The target is a DUF2478 domain-containing protein from a Bacillota bacterium.

Target sequence: MNIFLTGDINIGKSTVIDKVIKKTKYNKKDIKGFKTRALLKKEKVIGFYLDPINYKKVDISKRIIGKEVNGRWIGITKNFEKYGLNLVKDIINSKEKLVVLDELGFFENKAVKFQDSIHRLLSSNKLILGVIKPVQIPFMDSIRERKDVEVFAVSKYNRGYLPEKIYKRIK

Starting minibinder sequence: MRERARRLAARLYALERFVRRNAGRLSAERARELRVRAVDLWDEFYEESGGGPSSEEERRFRREVRRIFRRLYQRLLDLSRRR

Co-folded model of the target and the binder:
């Protein structure tokens, strides 16, 4: 089962996921996945990296997947295709059933092996709770268009009841 | 719509035809390589065809190219996933 949240930045997507998990029987140690996190220097975002859930953290230089070049944010395809790909393969082969993917976006737009591994993960009979950016790029479209994917748009009007609604779907 | 944008569209169309005719002979690895090329061509076309006032004809053309690109992308994704 694949459930994805989308919506504006800071609308509470990660909080909704955390509340859903709290309603389940799953403990923190029973979860696999990754989060995309900002790399900060003096309170300025200088990059983005993959932060694995319940895996050993390798050197951050291998996990950086977005950087700013000449005022534009650019994905680091190499790190998706090495670290990212291997992480997703490990998640697919793990015994854990609950997988968090927070967040998929445009940085992986040319990381086609990584993209294929995400689609394999979505077909692997795991419970996926994820976040996807609300952008119309081919990779995001390919996820939203899957018959086994349900997407919830989070707003200030629904975020209070979404955790219970989603929990009922996965129960 | 400028000459370069039309040439990029033609290259996308040619790639779509090639993939359609050769789907049974494409390895997963080759399908992934072609998906990167399709994205590069689309990005370049998007840059060349945007940025100013456009007629309804130009907007329709861009929608058609986008539709072909998305079909090509999805076909290549399906080929790489199955193998």
């Amino acid at each position: 089962m694949n459930i994805f949240l989308t919506g504006d930045i800071n609308i509470g997507k990660s909080t909704v996921i955390d509340k859903v998990i709290k309603k389940t029987k799953y403990n923190k140690k029973d979860i696999k996945g990754f989060k995309t996190r900002a790399l900060l220097k003096k309170e300025k975002v200088i990059g983005f990296y993959l932060d694995p859930i319940n895996y050993k953290k390798v050197d951050i230089s291998k996990r950086i997947i977005g950087k700013e070049v000449n005022g534009r944010w650019i994905g680091i395809t190499k790190n998706f295709e090495k670290y990212g790909l291997n992480l997703v393969k490990d998640i697919i082969n793990s015994k854990e059933k609950l997988v968090v993917l927070d967040e998929l976006g445009f940085f992986e737009n040319k990381a086609v092996k990584f993209q294929d591994s995400i689609h394999r993960l979505l077909s692997s009979n795991k419970l996926i709770l994820g976040v996807i950016k609300p952008v119309q790029i081919p990779f995001m479209d390919s996820i939203r268009e899957r018959k086994d994917v349900e997407v919830f748009a989070v707003s200030k009007y629904n975020r209070g009841y979404l955790p219970e609604k989603i929990y009922k779907r996965i129960k | 719509m400028r000459e370069r944008a039309r040439r990029l569209a033609a290259r996308l169309y040619a790639l779509e035809r090639f993939v359609r005719r050769n789907a049974g002979r494409l390895s997963a690895e080759r399908a992934r390589e072609l998906r990167v090329r399709a994205v590069d061509l689309w990005d370049e076309f998007y840059e060349e065809s945007g940025g100013g006032p456009s007629s309804e004809e130009e907007r329709r053309f861009r929608r058609e190219v986008r539709r072909i690109f998305r079909r090509l992308y999805q076909r290549l994704l399906d080929l790489s996933r199955r193998r």

Every structure and every effect on binding described here is predicted by computation, not measured.

Trial 1 makes p.Arg35Met in the starting design, which serves as the template, the best design so far. In the binder's second helix, Arg35 lies against target Val112, hydrogen bonds to its backbone and to Gln115, and forms a salt bridge with Asp116. With p.Arg35Met, predicted binding weakens sharply. No reliable bound arrangement emerges. Methionine keeps a long, flexible chain but has neither a positive charge nor hydrogen bond donors, so the polar tip of arginine probably matters here.

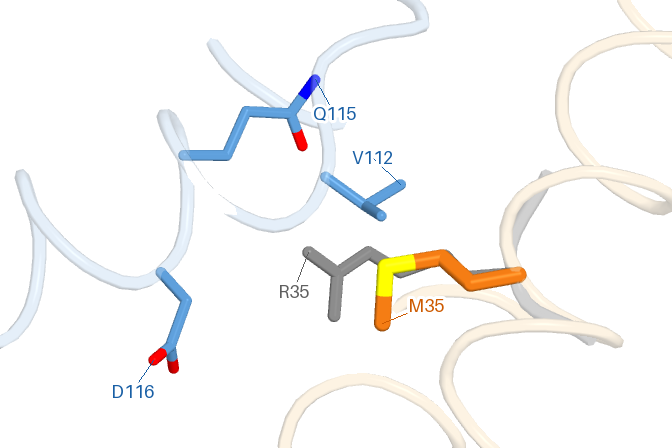
The binder edit p.Arg35Met is shown with target Val112, Gln115 and Asp116, with the old side chain in gray, the new one in orange and target residues in blue. The close-ups each come from a single predicted structure, whose polar contacts are dashed; the text goes by what most predictions agree on, which may be fewer bonds.

Trial 2 combines p.Arg35Glu + p.Ser80Val. Binder Ser80, in the third helix, hydrogen bonds to target Asp116, the same acid that Arg35 engages. This form of the binder is predicted to grip the target far less tightly. Its position on the target is uncertain. Glutamate could repel Asp116 and valine cannot replace the serine hydroxyl, but their effects cannot be separated.

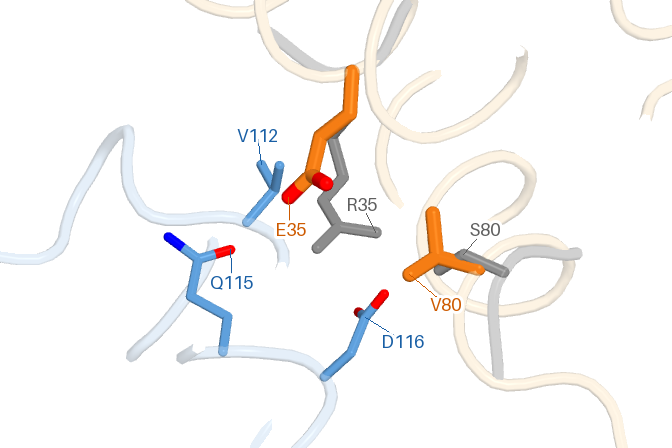
The edits p.Arg35Glu + p.Ser80Val are laid onto the template's pose beside target Val112, Gln115 and Asp116.

Trial 3 tests p.Arg35Met + p.Arg70Lys, changing both the arginine at target Val112 and Asp116 and a third-helix arginine that pairs with target Asp141. Compared with the template, the pair produces much looser predicted binding. The model finds no dependable complex. Since p.Arg35Met does this alone, the result says little about lysine at position 70.

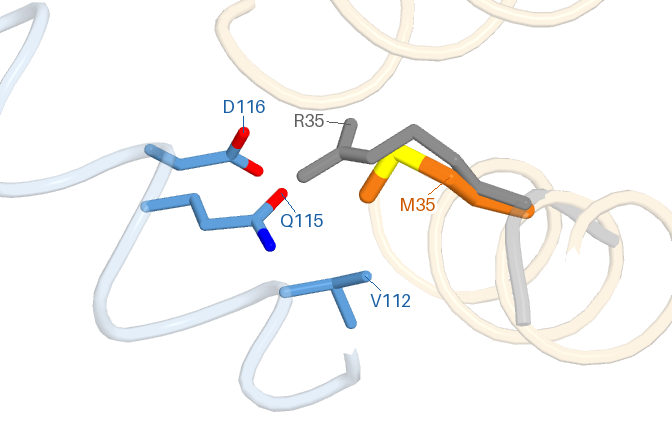
The edit p.Arg35Met is laid onto the template's pose near target Val112, Gln115 and Asp116.

Trial 4 makes p.Arg32His + p.Arg35Met. Binder Arg32, one helical turn from Arg35, rests on target Val112 and Lys113 and also forms a salt bridge with Asp116. The model reports severely impaired binding. Again it cannot place the binder with confidence. Both positive partners of Asp116 are gone, although the methionine could account for the outcome by itself.

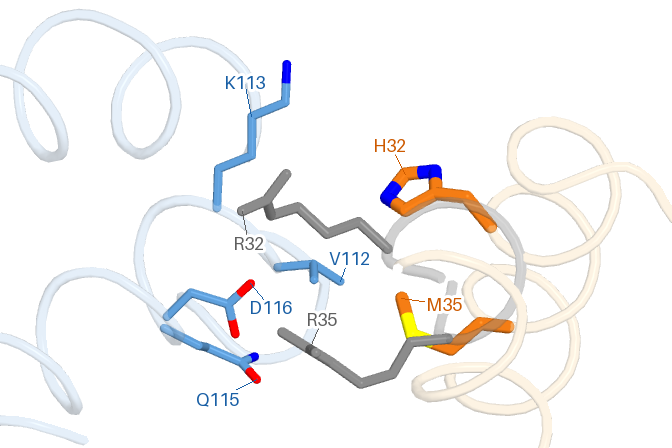
The edits p.Arg32His + p.Arg35Met are shown with target Val112, Lys113, Gln115 and Asp116.

Trial 5 introduces p.Gln74Phe in the binder's third helix, where glutamine only grazes target Ser142 and Glu145. With p.Gln74Phe, predicted binding improves greatly. The ring settles against Pro138, Asp141, Ser142 and Glu145 along a target helix. A broad, rigid side chain probably covers surface that glutamine leaves underused, including the proline ring and the carbon atoms of polar residues. This variant becomes the template.

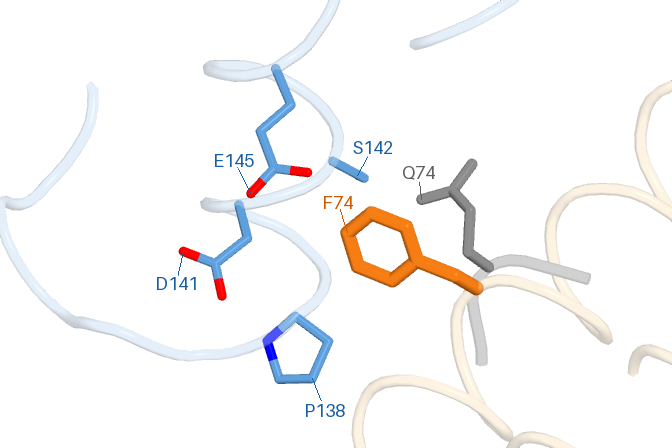
The edit p.Gln74Phe is shown with target Pro138, Asp141, Ser142 and Glu145.

Trial 6 makes p.Arg70Asn. In the new template, binder Arg70 forms salt bridges with target Asp141 and Glu145. The p.Arg70Asn form is expected to grip the target much less tightly. No trustworthy pose is found. Asparagine is short and neutral, and likely lacks both the reach and the charge to engage this acidic patch.

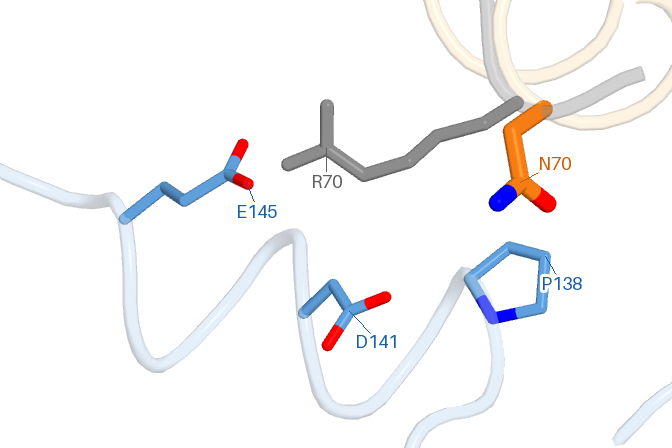
The edit p.Arg70Asn is shown with target Pro138, Asp141 and Glu145.

Trial 7 tests p.Arg32His alone, replacing the binder arginine that lies on target Val112 and Lys113 and pairs with Asp116. Relative to the template, it produces far looser computed binding. The bound arrangement is unresolved even though Arg35 remains. Histidine is shorter and mostly uncharged at neutral pH, which suggests that Asp116 needs a long, positive partner at position 32 as well.

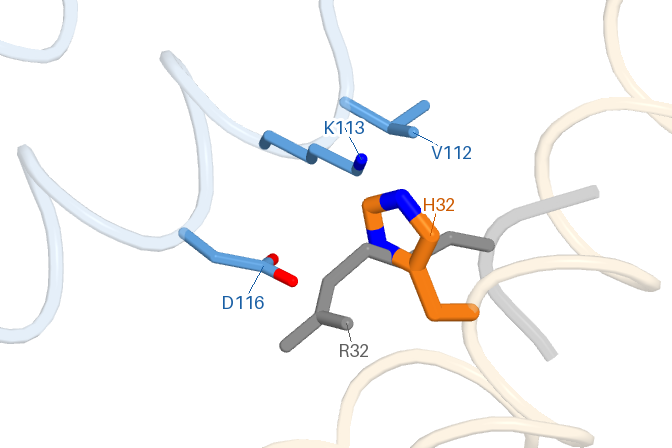
The edit p.Arg32His is shown with target Val112, Lys113 and Asp116.

Trial 8 makes p.Arg66Ala in the binder's third helix, where the arginine hydrogen bonds to the backbone of Gln136 in a target loop. The model indicates essentially unaltered binding. Alanine makes no lasting contact with the target, so the lost bond seems to contribute little, perhaps because water can take its place. The template keeps Arg66.

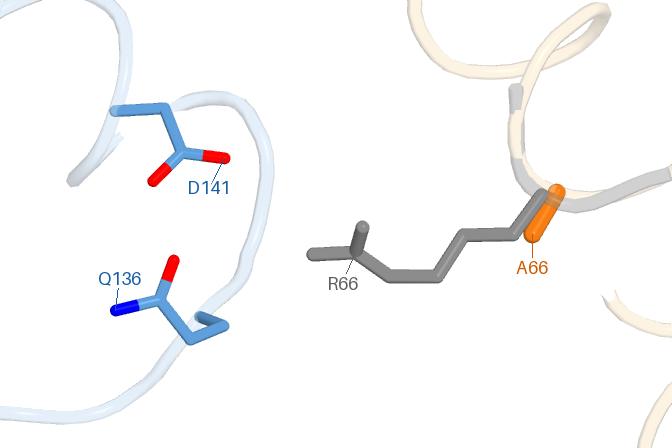
The edit p.Arg66Ala is shown with target Gln136 and Asp141.

Trial 9 pairs p.Phe69Asp + p.Ser80Arg, both in the third helix. Binder Phe69 rests on target Pro138, while Ser80 hydrogen bonds to Asp116. With these edits, predicted binding weakens greatly. Asp69 has no stable target contact, and Arg80 lies near the like charge of target Arg120.

The binder also shifts. Its Val39 now meets target Asn109 and its Trp42 meets Pro138, but Arg32 loses its salt bridge to Asp116 and approaches the positive Lys113, while Arg35 loses its hydrogen bonds to Val112 and Gln115. Lost nonpolar packing and charge repulsion may both contribute.

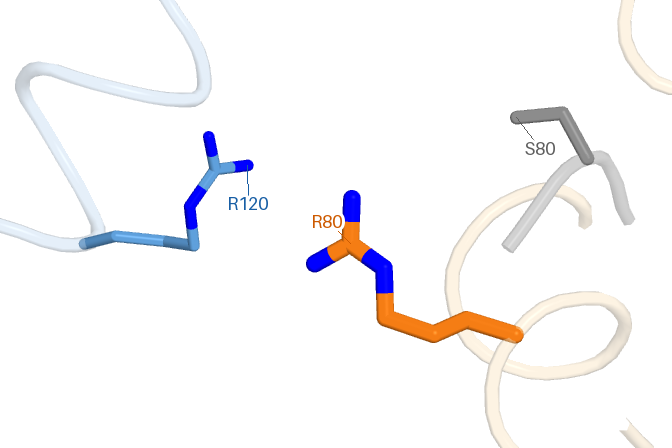
The edit p.Ser80Arg is shown near target Arg120, with the old binder laid onto the new pose.

Trial 10 combines p.Arg70Lys + p.Arg81Leu. Binder Arg70 pairs with target Asp141 and Glu145. Arg81, near the end of the third helix, touches and hydrogen bonds to target His119 but sits close to the positive Arg146. This form is predicted to grip the target more tightly.

Lys70 lies against Asp141 and retains the salt bridge to Glu145, while Leu81 nestles against Asp116, His119 and Arg120. Binder Ser80 gains a backbone hydrogen bond to Arg120, and Arg35 gives up its bond to Gln115. Less repulsion and better packing at position 81 are plausible reasons for the gain, though neither edit is tested alone. Both are carried into the new template.

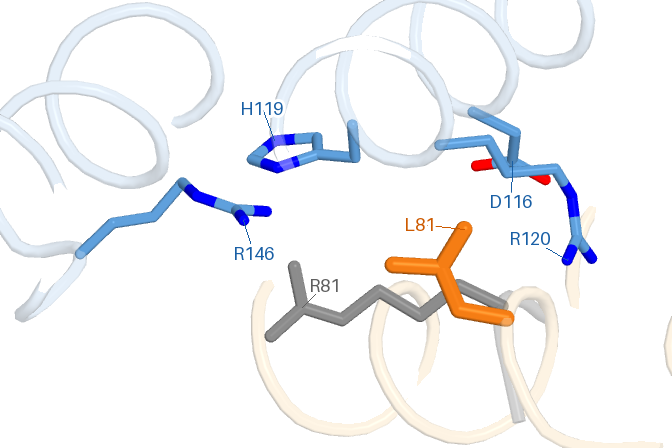
The edit p.Arg81Leu is shown with target Asp116, His119, Arg120 and Arg146.

Trial 11 makes p.Ser80Ile. Binder Ser80 now hydrogen bonds to target Asp116 and, through a backbone bond, to Arg120. Compared with the template, p.Ser80Ile produces looser predicted binding. Isoleucine keeps the backbone bond and touches Asp116 but cannot hydrogen bond to it. Binder Arg32 no longer packs against Asp116, and Leu81 loses contact with Asp116 and Arg120, suggesting that the extra bulk displaces its neighbors.

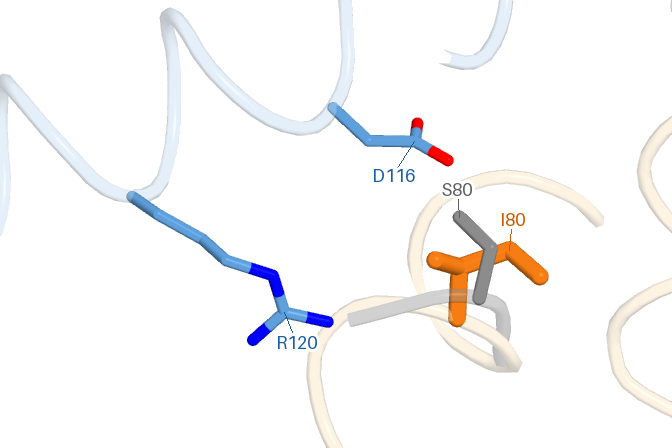
The edit p.Ser80Ile is shown with target Asp116 and Arg120.

Trial 12 tests p.Arg35Phe + p.Asp43Thr in the second helix. Binder Arg35 holds target Val112 and Asp116, and Asp43 forms a salt bridge with Lys110 in a target loop. The model reports heavily impaired binding. It yields no convincing complex. Phenylalanine, like methionine, lacks arginine's polar tip, and threonine removes a charge opposite Lys110, so either edit could contribute.

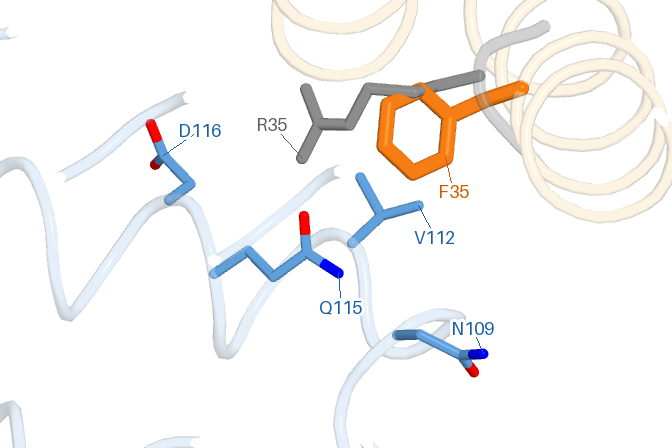
The edit p.Arg35Phe is shown with target Asn109, Val112, Gln115 and Asp116.

Trial 13 makes p.Val39Gln + p.Ser80Arg. Binder Val39, in the second helix, leans on target Lys110, while Ser80 bonds to Asp116 and Arg120. With this pair, predicted binding weakens. Gln39 touches both Asn109 and Lys110, and binder Arg35 regains its bond to Gln115. Arg80 forms a salt bridge with Asp116 but sits near Arg120, and the backbone bond is lost. Binder Arg32 and Leu81 lose the same packing as with isoleucine, which points tentatively to crowding at position 80.

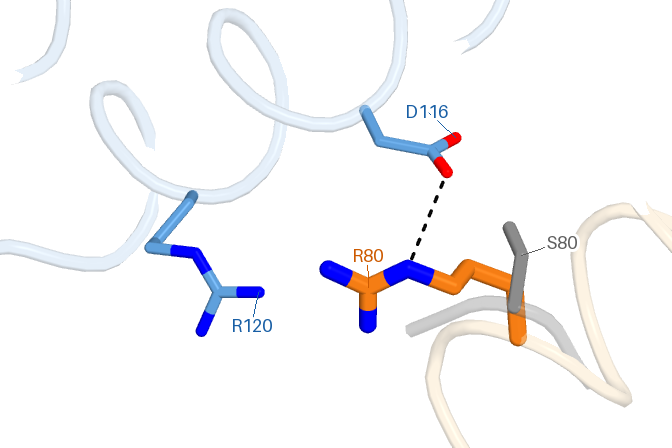
The edit p.Ser80Arg is shown with target Asp116 and Arg120.

Trial 14 introduces p.Asp40Asn at another second-helix acid that pairs with target Lys110. The p.Asp40Asn form is expected to grip the target about as tightly as the template. Asparagine replaces the salt bridge with a hydrogen bond to the same lysine. That may suffice because its shape is similar and binder Asp43 still supplies a negative charge nearby. The template keeps Asp40.

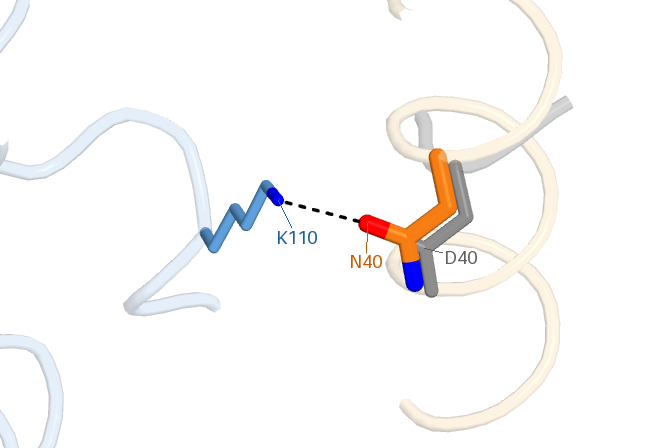
The edit p.Asp40Asn is shown with target Lys110.

Trial 15 combines p.Glu47Arg + p.Lys70Asn. Binder Glu47, in the second helix, forms a salt bridge with Arg72 on a target strand, and Lys70 touches Asp141 and pairs with Glu145. Against the template, the edits produce looser computed binding. Arg47 finds no consistent partner, Asn70 only brushes Pro138 and Asp141, and binder Arg32 comes near the like charge of target Arg120. The result agrees with the earlier asparagine at position 70, but the lost pairing at position 47 may matter too.

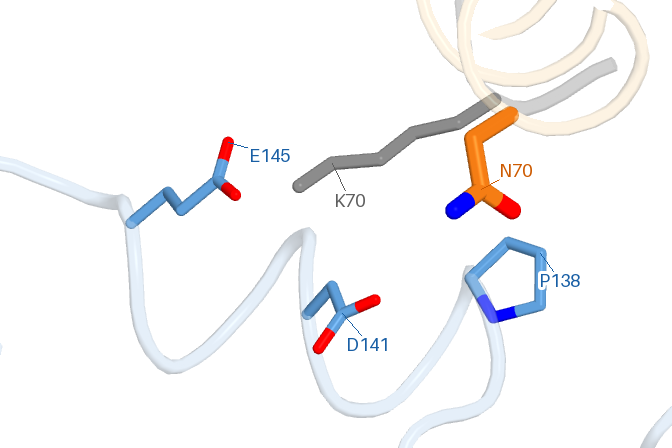
The edit p.Lys70Asn is shown with target Pro138, Asp141 and Glu145.

Trial 16 makes p.Arg35Asp, replacing the binder arginine that contacts target Val112 and its backbone and pairs with Asp116. The model indicates greatly impaired binding. No credible pose results. Aspartate is short, cannot donate the hydrogen bond and would put a negative charge near Asp116. Nonpolar and acidic replacements thus fare alike, probably because all lack arginine's positive, hydrogen-bonding tip.

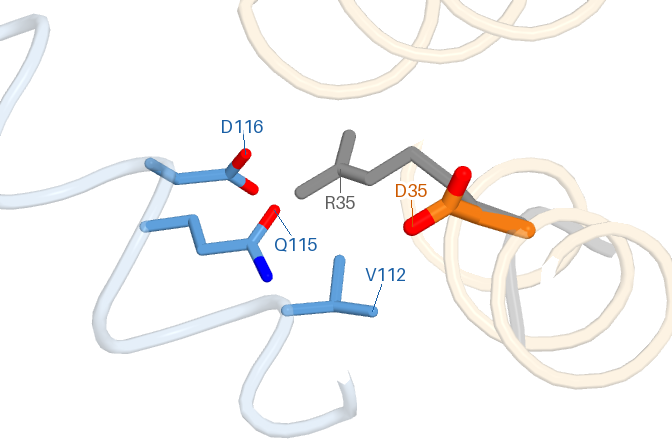
The edit p.Arg35Asp is shown with target Val112, Gln115 and Asp116.

Trial 17 tests p.Ser80Arg alone, at the binder serine that bonds to target Asp116 and Arg120. With p.Ser80Arg, predicted binding weakens sharply. Arginine again pairs with Asp116 and approaches Arg120, while the backbone bond goes and binder Arg32 and Leu81 lose packing. The new salt bridge apparently cannot make up for crowding and repulsion. The milder loss in trial 13 suggests that p.Val39Gln partly compensates in that setting.

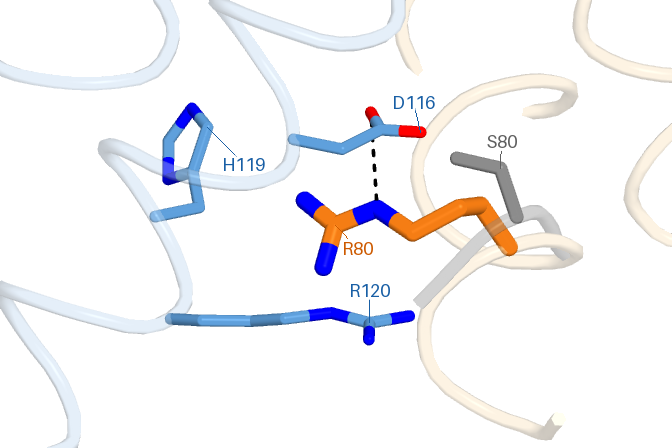
The edit p.Ser80Arg is shown with target Asp116, His119 and Arg120.

Trial 18 makes p.Arg32Leu + p.Asp43Phe. Binder Arg32 lies across target Val112, Lys113 and Asp116 and pairs with the aspartate, while Asp43 pairs with Lys110. This form is predicted to grip the target far less tightly. Leu32 still touches Val112 and Lys113 but not Asp116. Phe43 rests on Asn109 and Lys110, and binder Asp40 also loses its salt bridge to that lysine. Nonpolar contact seems a poor substitute for these charge pairs, though the edits' separate shares are unknown.

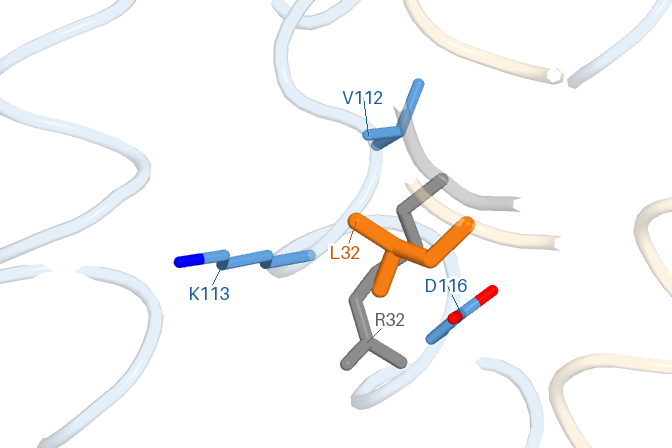
The edit p.Arg32Leu is shown with target Val112, Lys113 and Asp116.

The best design overall is the template from trial 10, carrying p.Arg70Lys + p.Gln74Phe + p.Arg81Leu. Its interface is modelled with confidence, and its predicted binding is far stronger than that of the starting design.

Final sequence: MRERARRLAARLYALERFVRRNAGRLSAERARELRVRAVDLWDEFYEESGGGPSSEEERRFRREVRRIFKRLYFRLLDLSLRR

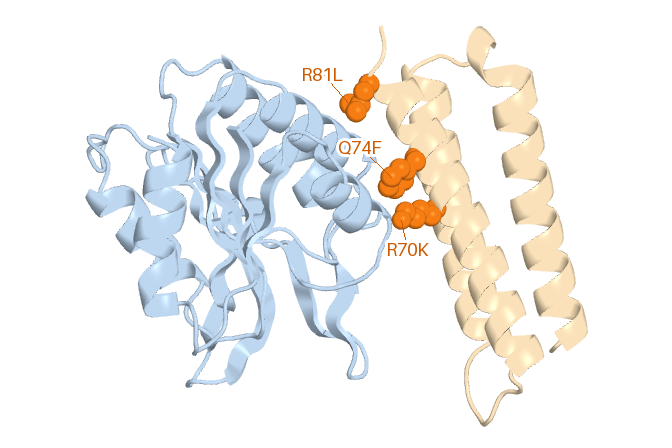
The whole final complex is shown with the target in pale blue, the binder in pale orange and the side chains that differ from the start as orange spheres.

The predictions favor a binder that surrounds target Asp116 with arginines at positions 32 and 35 and a small serine at 80. Along the target helix from Pro138 to Glu145, they favor an aromatic ring at binder position 74 and a long, positive side chain at 70. Leucine at 81, tested only together with Lys70, appears to suit the surface around target His119.

The best model also has binder Phe69 and Tyr73 on target Pro138, Leu77 on His119 and Val36 on Val112, with binder acids facing target Lys110 and Arg72, although most of these positions are not tested singly. Binder Arg66 appears dispensable, and position 40 accepts a neutral amide. The predictions argue against replacing Arg32 or Arg35, putting asparagine at 70, or placing a bulky side chain at 80, especially a positive one beside target Arg120.